Client: The target is bacterial dTDP-4-dehydrorhamnose 3,5-epimerase.

Target sequence: MTNESKWAIGGAIKDPKSITAQWNPSNLSLIDGVKVKEVKNVVKNNGFLTEIYRQDWELDNLTVDQIFQVSLLPGGISAWHAHEITTDRIFVNTGLIKVVLYDAREESPTYGQINEFRCGALRPLLIIVPPRVWHGVQNFTNEHAALLNIVDKAYQYDDPDHWRIPLDSPEIPYKFS

Starting binder: SVEIPEPDTAALLAADVPISAIYPFIDPDGRVRVLALNKDRDGEVTIEDDEGEEWEFEDGRFVEL

Computed backbone of the complex, before any changes:
Amino acid sequence: MTNESKWAIGGAIKDPKSITAQWNPSNLSLIDGVKVKEVKNVVKNNGFLTEIYRQDWELDNLTVDQIFQVSLLPGGISAWHAHEITTDRIFVNTGLIKVVLYDAREESPTYGQINEFRCGALRPLLIIVPPRVWHGVQNFTNEHAALLNIVDKAYQYDDPDHWRIPLDSPEIPYKFS
Amino acid sequence: SVEIPEPDTAALLAADVPISAIYPFIDPDGRVRVLALNKDRDGEVTIEDDEGEEWEFEDGRFVEL
């Protein structure tokens, strides 16, 4: 019997291989360039662990340049936002948030499509939103909620890549309720 | 308790736009389940759960076929 390393002291156990099944419904029509990954809550005796983003998942082959959090009071809405060149990766880390996407890109094969995701710990989703796709979020519950946004291009204070349309604009055929 | 508003699903289905939506729910056994709702450009609606079974939306409710 050989002791392979001092760091692996007595009682150390290497975790077994983890296998994650990914749900992939046949009827979901994603906006072109939108990607959804169901990430896994790994339950433990002291809580759970969720891997939110890994470079080796190769979801978009883009960098991580900034991570920020959006906190929403009950009923809070932040809409409508888009970026000319920045990719968003949205993960709801607290409570429940409705994430809504709208494709106004006239040359897109999914022009006019709406995607709506109800996100939170029930089904942890990482939602990748490509540039020029409109997005809005709502805390539709009576509890505090928060999301993380993992962007490939950090906010540029001198020339922000941020575009807005008013919440109630008729140009987006979705109304938050 | 937390009241999760029933989605305004009847209004979404009546809207003249294509929509895809994901709705998590808890079944009677306490398991977390998911419905995927799709309305295509022709207004045709399909609802599929995370086990591949088809559902429909009737009288304000999701009903398994």

Consultant: All structures and binding changes here come from a model's prediction of each variant's interface, not from measurement.

Client: What do E3V and N38Y do to the starting binder?

Consultant: They are predicted to be damaging, so the start remains our reference. Binder E3 has no steady target contact, while N38 rests against target N27 and hydrogen-bonds to S29. A tyrosine may be too bulky there, but the design cannot be placed reliably, so its contacts are unknown.

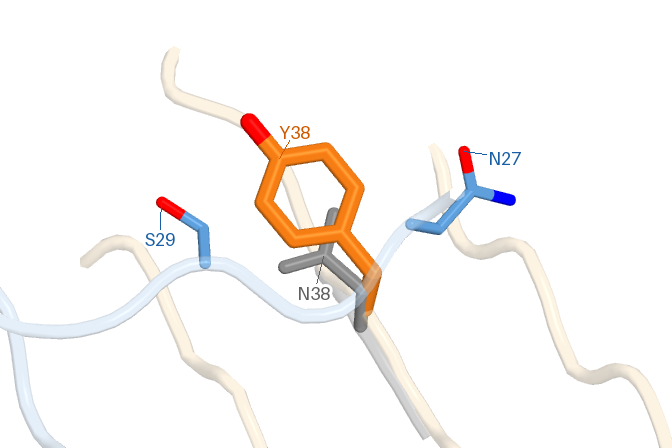
N38Y beside target N27 and S29, with the old side chain gray, the new one orange and target residues blue. In every panel, a dashed line is a polar contact in that particular model; only those that persist from model to model count as bonds in the text.

Client: What about I19K with L37G?

Consultant: That design comes out behind in the prediction. Binder I19 lies against target I114, and L37 only grazes target N27. No dependable pose emerges. Putting a charge at a hydrophobic contact could hurt, as could loosening a strand with glycine.

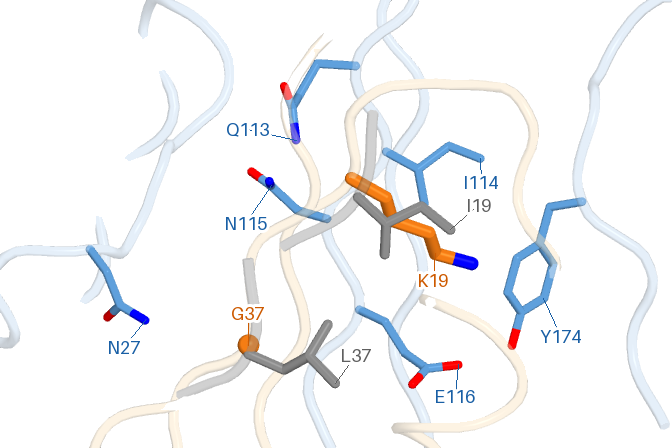
I19K and L37G laid onto the reference pose, near target N27 and I114.

Client: And D8E with I22L?

Consultant: The pair is predicted to be advantageous and becomes the reference. In the binder's helix, D8 hardly reaches target R118 and S177, whereas the longer E8 forms salt bridges with target K98 and R118. On the binder's second strand, L22 keeps isoleucine's packing against target L28 and F117 and adds W23, though a backbone hydrogen bond to R118 drops out. Either substitution could supply the gain.

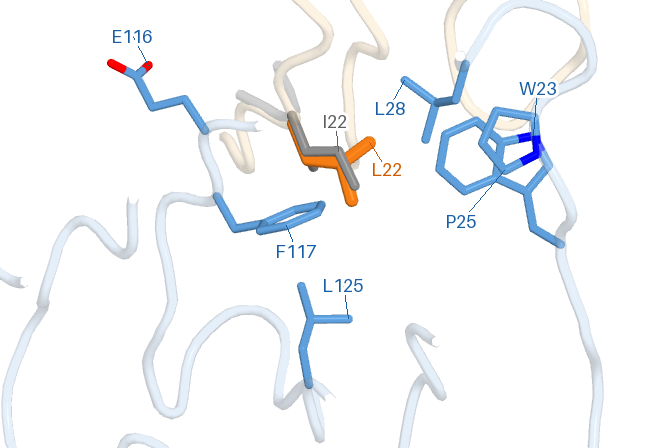
I22L among target W23, L28 and F117.

Client: How do E8Y and L37E fare?

Consultant: They come out far behind in the prediction, with no reliable pose. Tyrosine cannot make binder E8's salt bridges to target K98 and R118. Binder L37 only brushes target N27 and L28, so any harm from glutamate there may act through the binder's own fold.

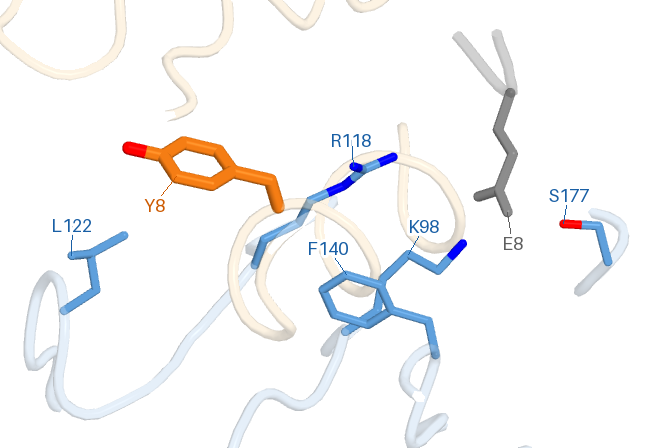
E8Y laid onto the reference pose, near target K98 and R118.

Client: What happens with E6D and V34T?

Consultant: This design comes out ahead in the prediction, and both substitutions carry forward. Binder D6 keeps the salt bridge that E6 makes to target R118. Binder V34 packs against target W23 and R123; threonine, similar in shape, still meets W23 and adds a hydrogen bond to R123, which plausibly suits this partly polar patch. Elsewhere, binder Y23 gains packing and a hydrogen bond with target E116, and binder D50 a salt bridge with target R123.

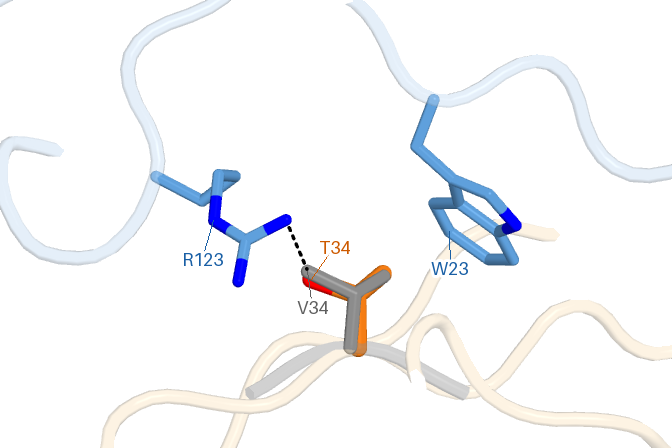
V34T beside target W23 and R123.

Client: What of Y23K, F25I and N38T together?

Consultant: They are predicted to be strongly damaging. Binder Y23 lies against target E116 and R118 and hydrogen-bonds to E116. Lysine makes a salt bridge with E116 but brings positive charge near R118, a likely cost alongside the lost ring. Binder position 25 loses a faint touch on target L122, and position 38 trades packing on target N27 for a hydrogen bond to its backbone.

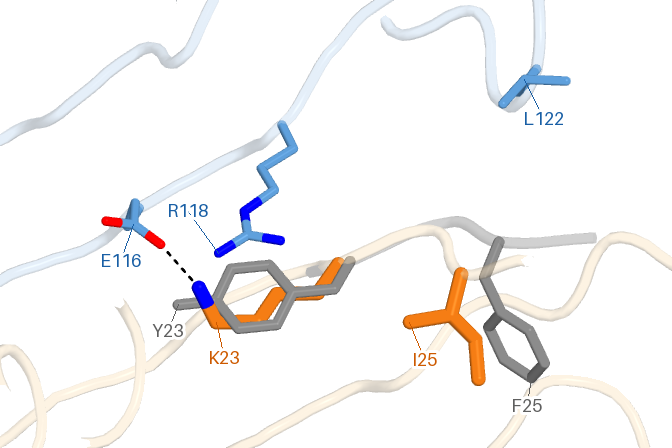
Y23K and F25I with target E116, R118 and L122.

Client: And E8D, P18V and L22E?

Consultant: The prediction puts them far behind. Binder D8 hydrogen-bonds to target S177, as E8 now does, and binder V18 keeps the backbone pairing with target I114 but loses a hydrogen bond to Q113. Binder E22 gains a salt bridge to target R123 while giving up leucine's contacts with W23 and F117, and binder T34 loses its hold on target W23 and R123. The charge pair seems a poor exchange for hydrophobic packing.

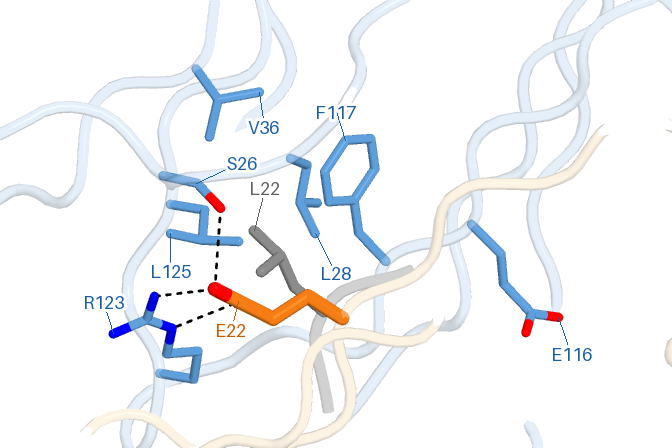
L22E among target L28, F117 and R123.

Client: How about Y23Q with R41M?

Consultant: That is predicted to be very damaging. Binder Q23 touches and hydrogen-bonds to target R118, but loses tyrosine's contacts with E116. Methionine drops the hydrogen bond from binder R41 to the backbone of target Y111. Either loss may matter.

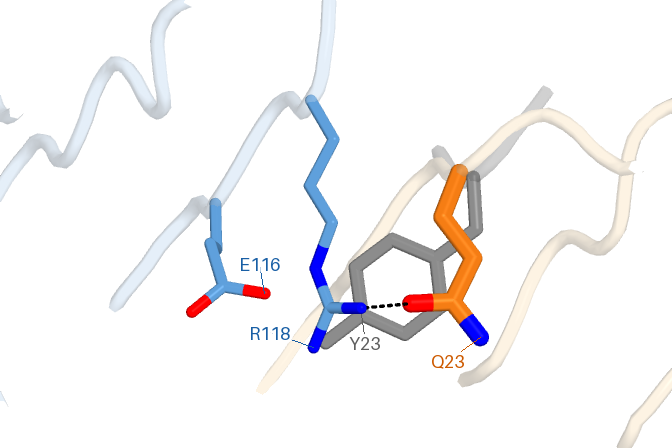
Y23Q beside target E116 and R118.

Client: And Y23W with R41L?

Consultant: This also comes out far behind in the prediction. The binder's new tryptophan lies on target R118 without engaging E116, and binder L41 loses the bond to target Y111. A larger aromatic ring apparently cannot make up for those missing polar links.

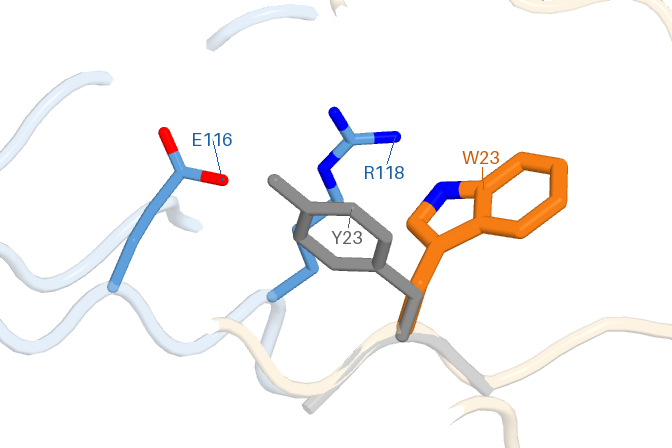
Y23W beside target E116 and R118.

Client: What do Y23F and I47V give?

Consultant: A design predicted to be severely damaging to binding. Binder F23 still meets target R118 but no longer E116, while binder position 47 loses only a glancing contact with target N27. Phenylalanine lacks just tyrosine's hydroxyl, which points to the E116 hydrogen bond, although an effect of I47V cannot be excluded.

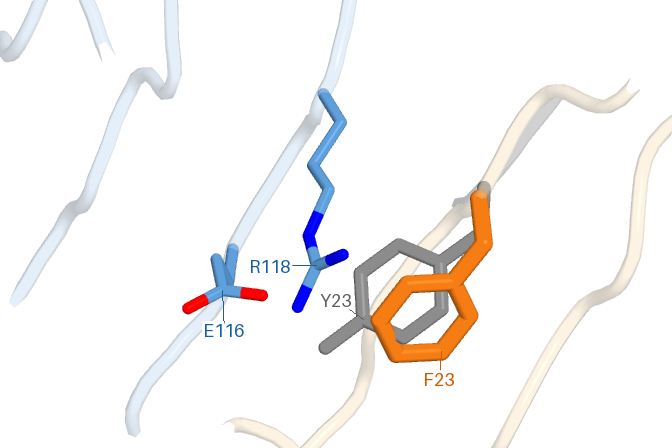
Y23F beside target E116 and R118.

Client: What about L22S and D29N?

Consultant: They fall behind in the prediction. Binder S22 retains the backbone pairing and the contact with target L28, and hydrogen-bonds to R123, but loses leucine's packing on target W23 and F117. Binder position 29 has no steady contact either way, so the small, polar serine is the likelier cause.

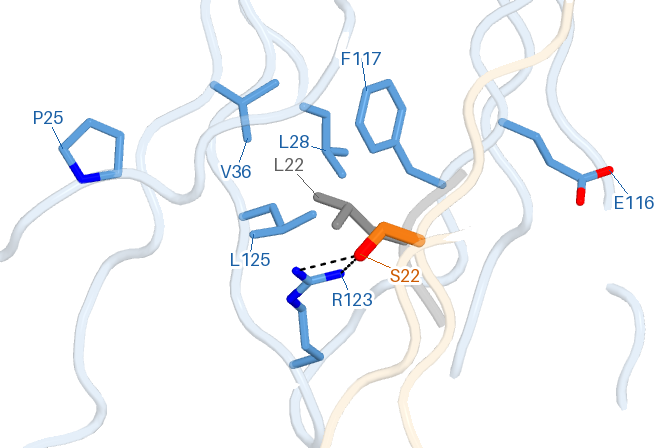
L22S among target L28, F117 and R123.

Client: How does Y23F do alongside E48F?

Consultant: The combination is predicted to be highly damaging. Binder F23 again lets go of target E116. Binder E48 hydrogen-bonds to the side chain and backbone of target S26 and rests against N27; phenylalanine cannot form those bonds and merely skims N27.

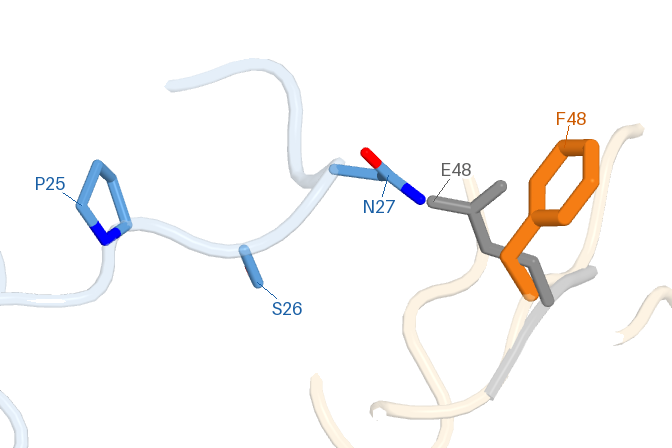
E48F near target P25, S26 and N27.

Client: And Y23D with T34E?

Consultant: These come out far behind in the prediction, and no trustworthy pose remains. Aspartate removes binder Y23's ring and would put negative charge near target E116. Glutamate may fit poorly where the compact binder T34 meets target W23 and R123.

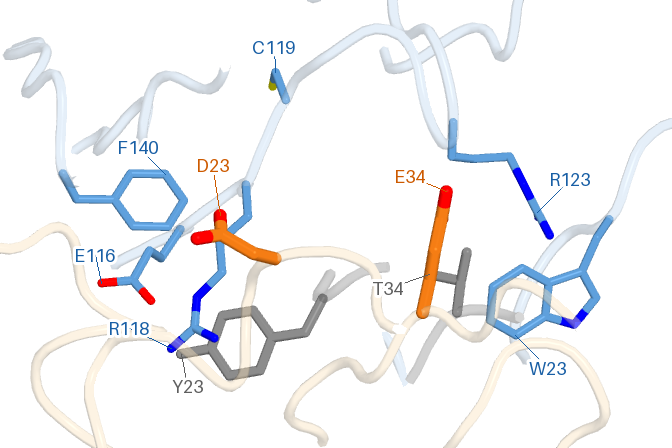
Y23D and T34E laid onto the reference pose, near target W23, E116, R118 and R123.

Client: What do P5E, T9V and A15L do?

Consultant: They are predicted to be advantageous, and this design becomes the reference. Binder position 5 stays without steady contact, and position 9 still only grazes target R118. In a binder loop, L15 lightly touches target I114, P173 and Y174, where alanine has no steady contact. That hydrophobic reach might help, but such faint contacts do not really explain the gain, especially as binder E8 loses its bond to target S177 and binder I19 its packing on target I114.

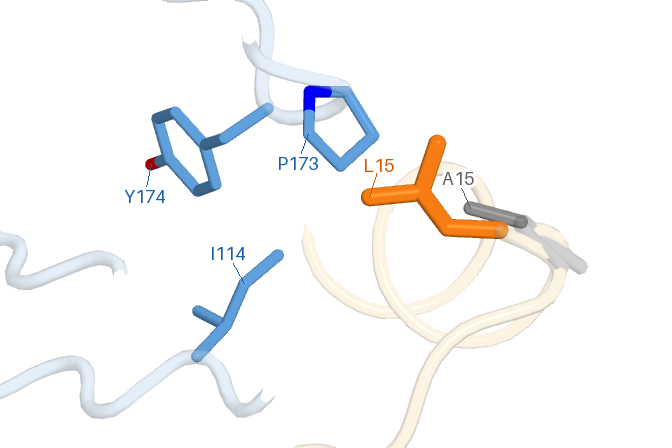
A15L near target I114, P173 and Y174.

Client: How about L22D, Y23F and T34E?

Consultant: In the prediction they land far behind. Binder D22 and E34 both form salt bridges with target R123, but position 22 loses target F117 and a backbone bond to R118, and position 34 loses target W23. Binder F23 also gives up target E116. The added charge pairs appear unable to repay these losses.

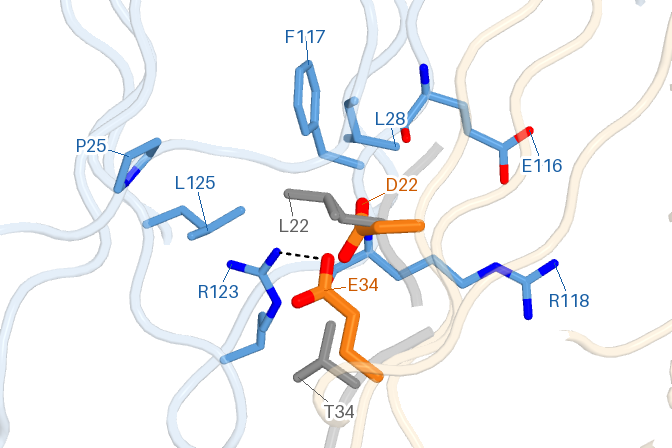
L22D and T34E with target L28, F117 and R123.

Client: And L22N with E48V?

Consultant: This pair is predicted to be damaging. Binder N22 preserves the backbone pairing and the contact with target L28 but loses F117, as the other polar replacements do. Binder V48 keeps none of glutamate's contacts with target P25, S26 and N27. Both may contribute.

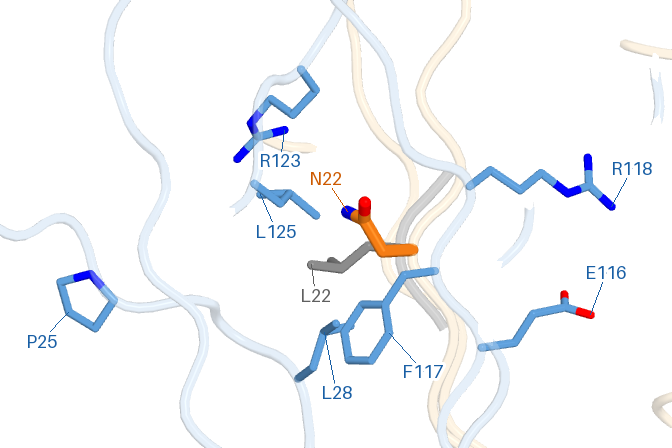
L22N among target L28, E116 and F117.

Client: What happens with Y23F and T46S?

Consultant: The design comes out far behind in the prediction. Binder F23 keeps only target R118, without E116. Binder T46 hydrogen-bonds to target N27 through both backbone and side chain, whereas serine makes no steady contact despite its hydroxyl, perhaps because it supports the strand less well. Binder A36 also loses target W23, P25 and N27.

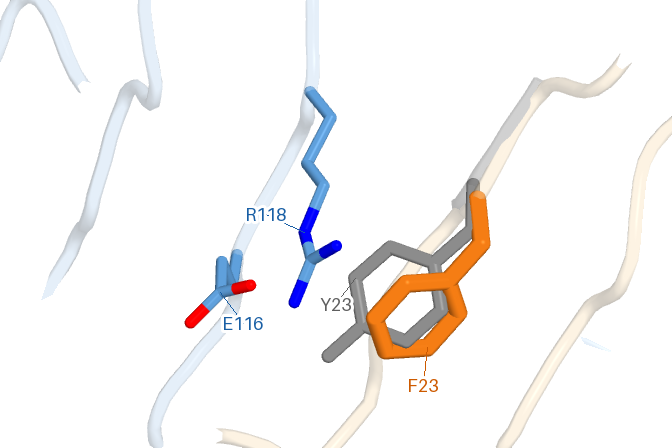
Y23F beside target E116 and R118.

Client: Which design is best overall?

Consultant: The one carrying P5E, E6D, D8E, T9V, A15L, I22L and V34T. It comes out far ahead of the start in the prediction, with a confidently modelled interface.

Its sequence: SVEIEDPEVAALLALDVPISALYPFIDPDGRVRTLALNKDRDGEVTIEDDEGEEWEFEDGRFVEL

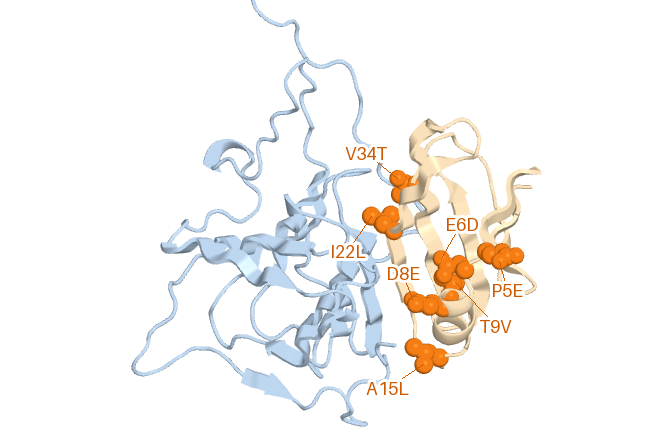
The whole final complex, with the target pale blue, the binder pale orange and side chains that differ from the start as orange spheres.

Client: So what does this target want from a binder?

Consultant: The predictions favor backbone pairing of binder positions 18, 20 and 22 with the target strand at I114, E116 and R118. They favor hydrophobic leucine at binder 22, against target L28 and F117, and tyrosine at binder 23, spanning target E116 and R118 with a hydrogen bond to E116. Every design replacing that tyrosine falls far behind, though substitutions always come in groups, so individual roles are inferred.

Around this core, they favor compact threonine at binder 34 against target W23 and R123, and acidic residues at binder 6, 8 and 50, facing target R118, K98 and R123 respectively. Binder R41, T46 and E48 supply hydrogen bonds to the target loops at Y111, N27 and S26. The predictions argue against making binder 41 or 48 hydrophobic, making binder 22 polar, or gaining a salt bridge at the expense of the core's packing.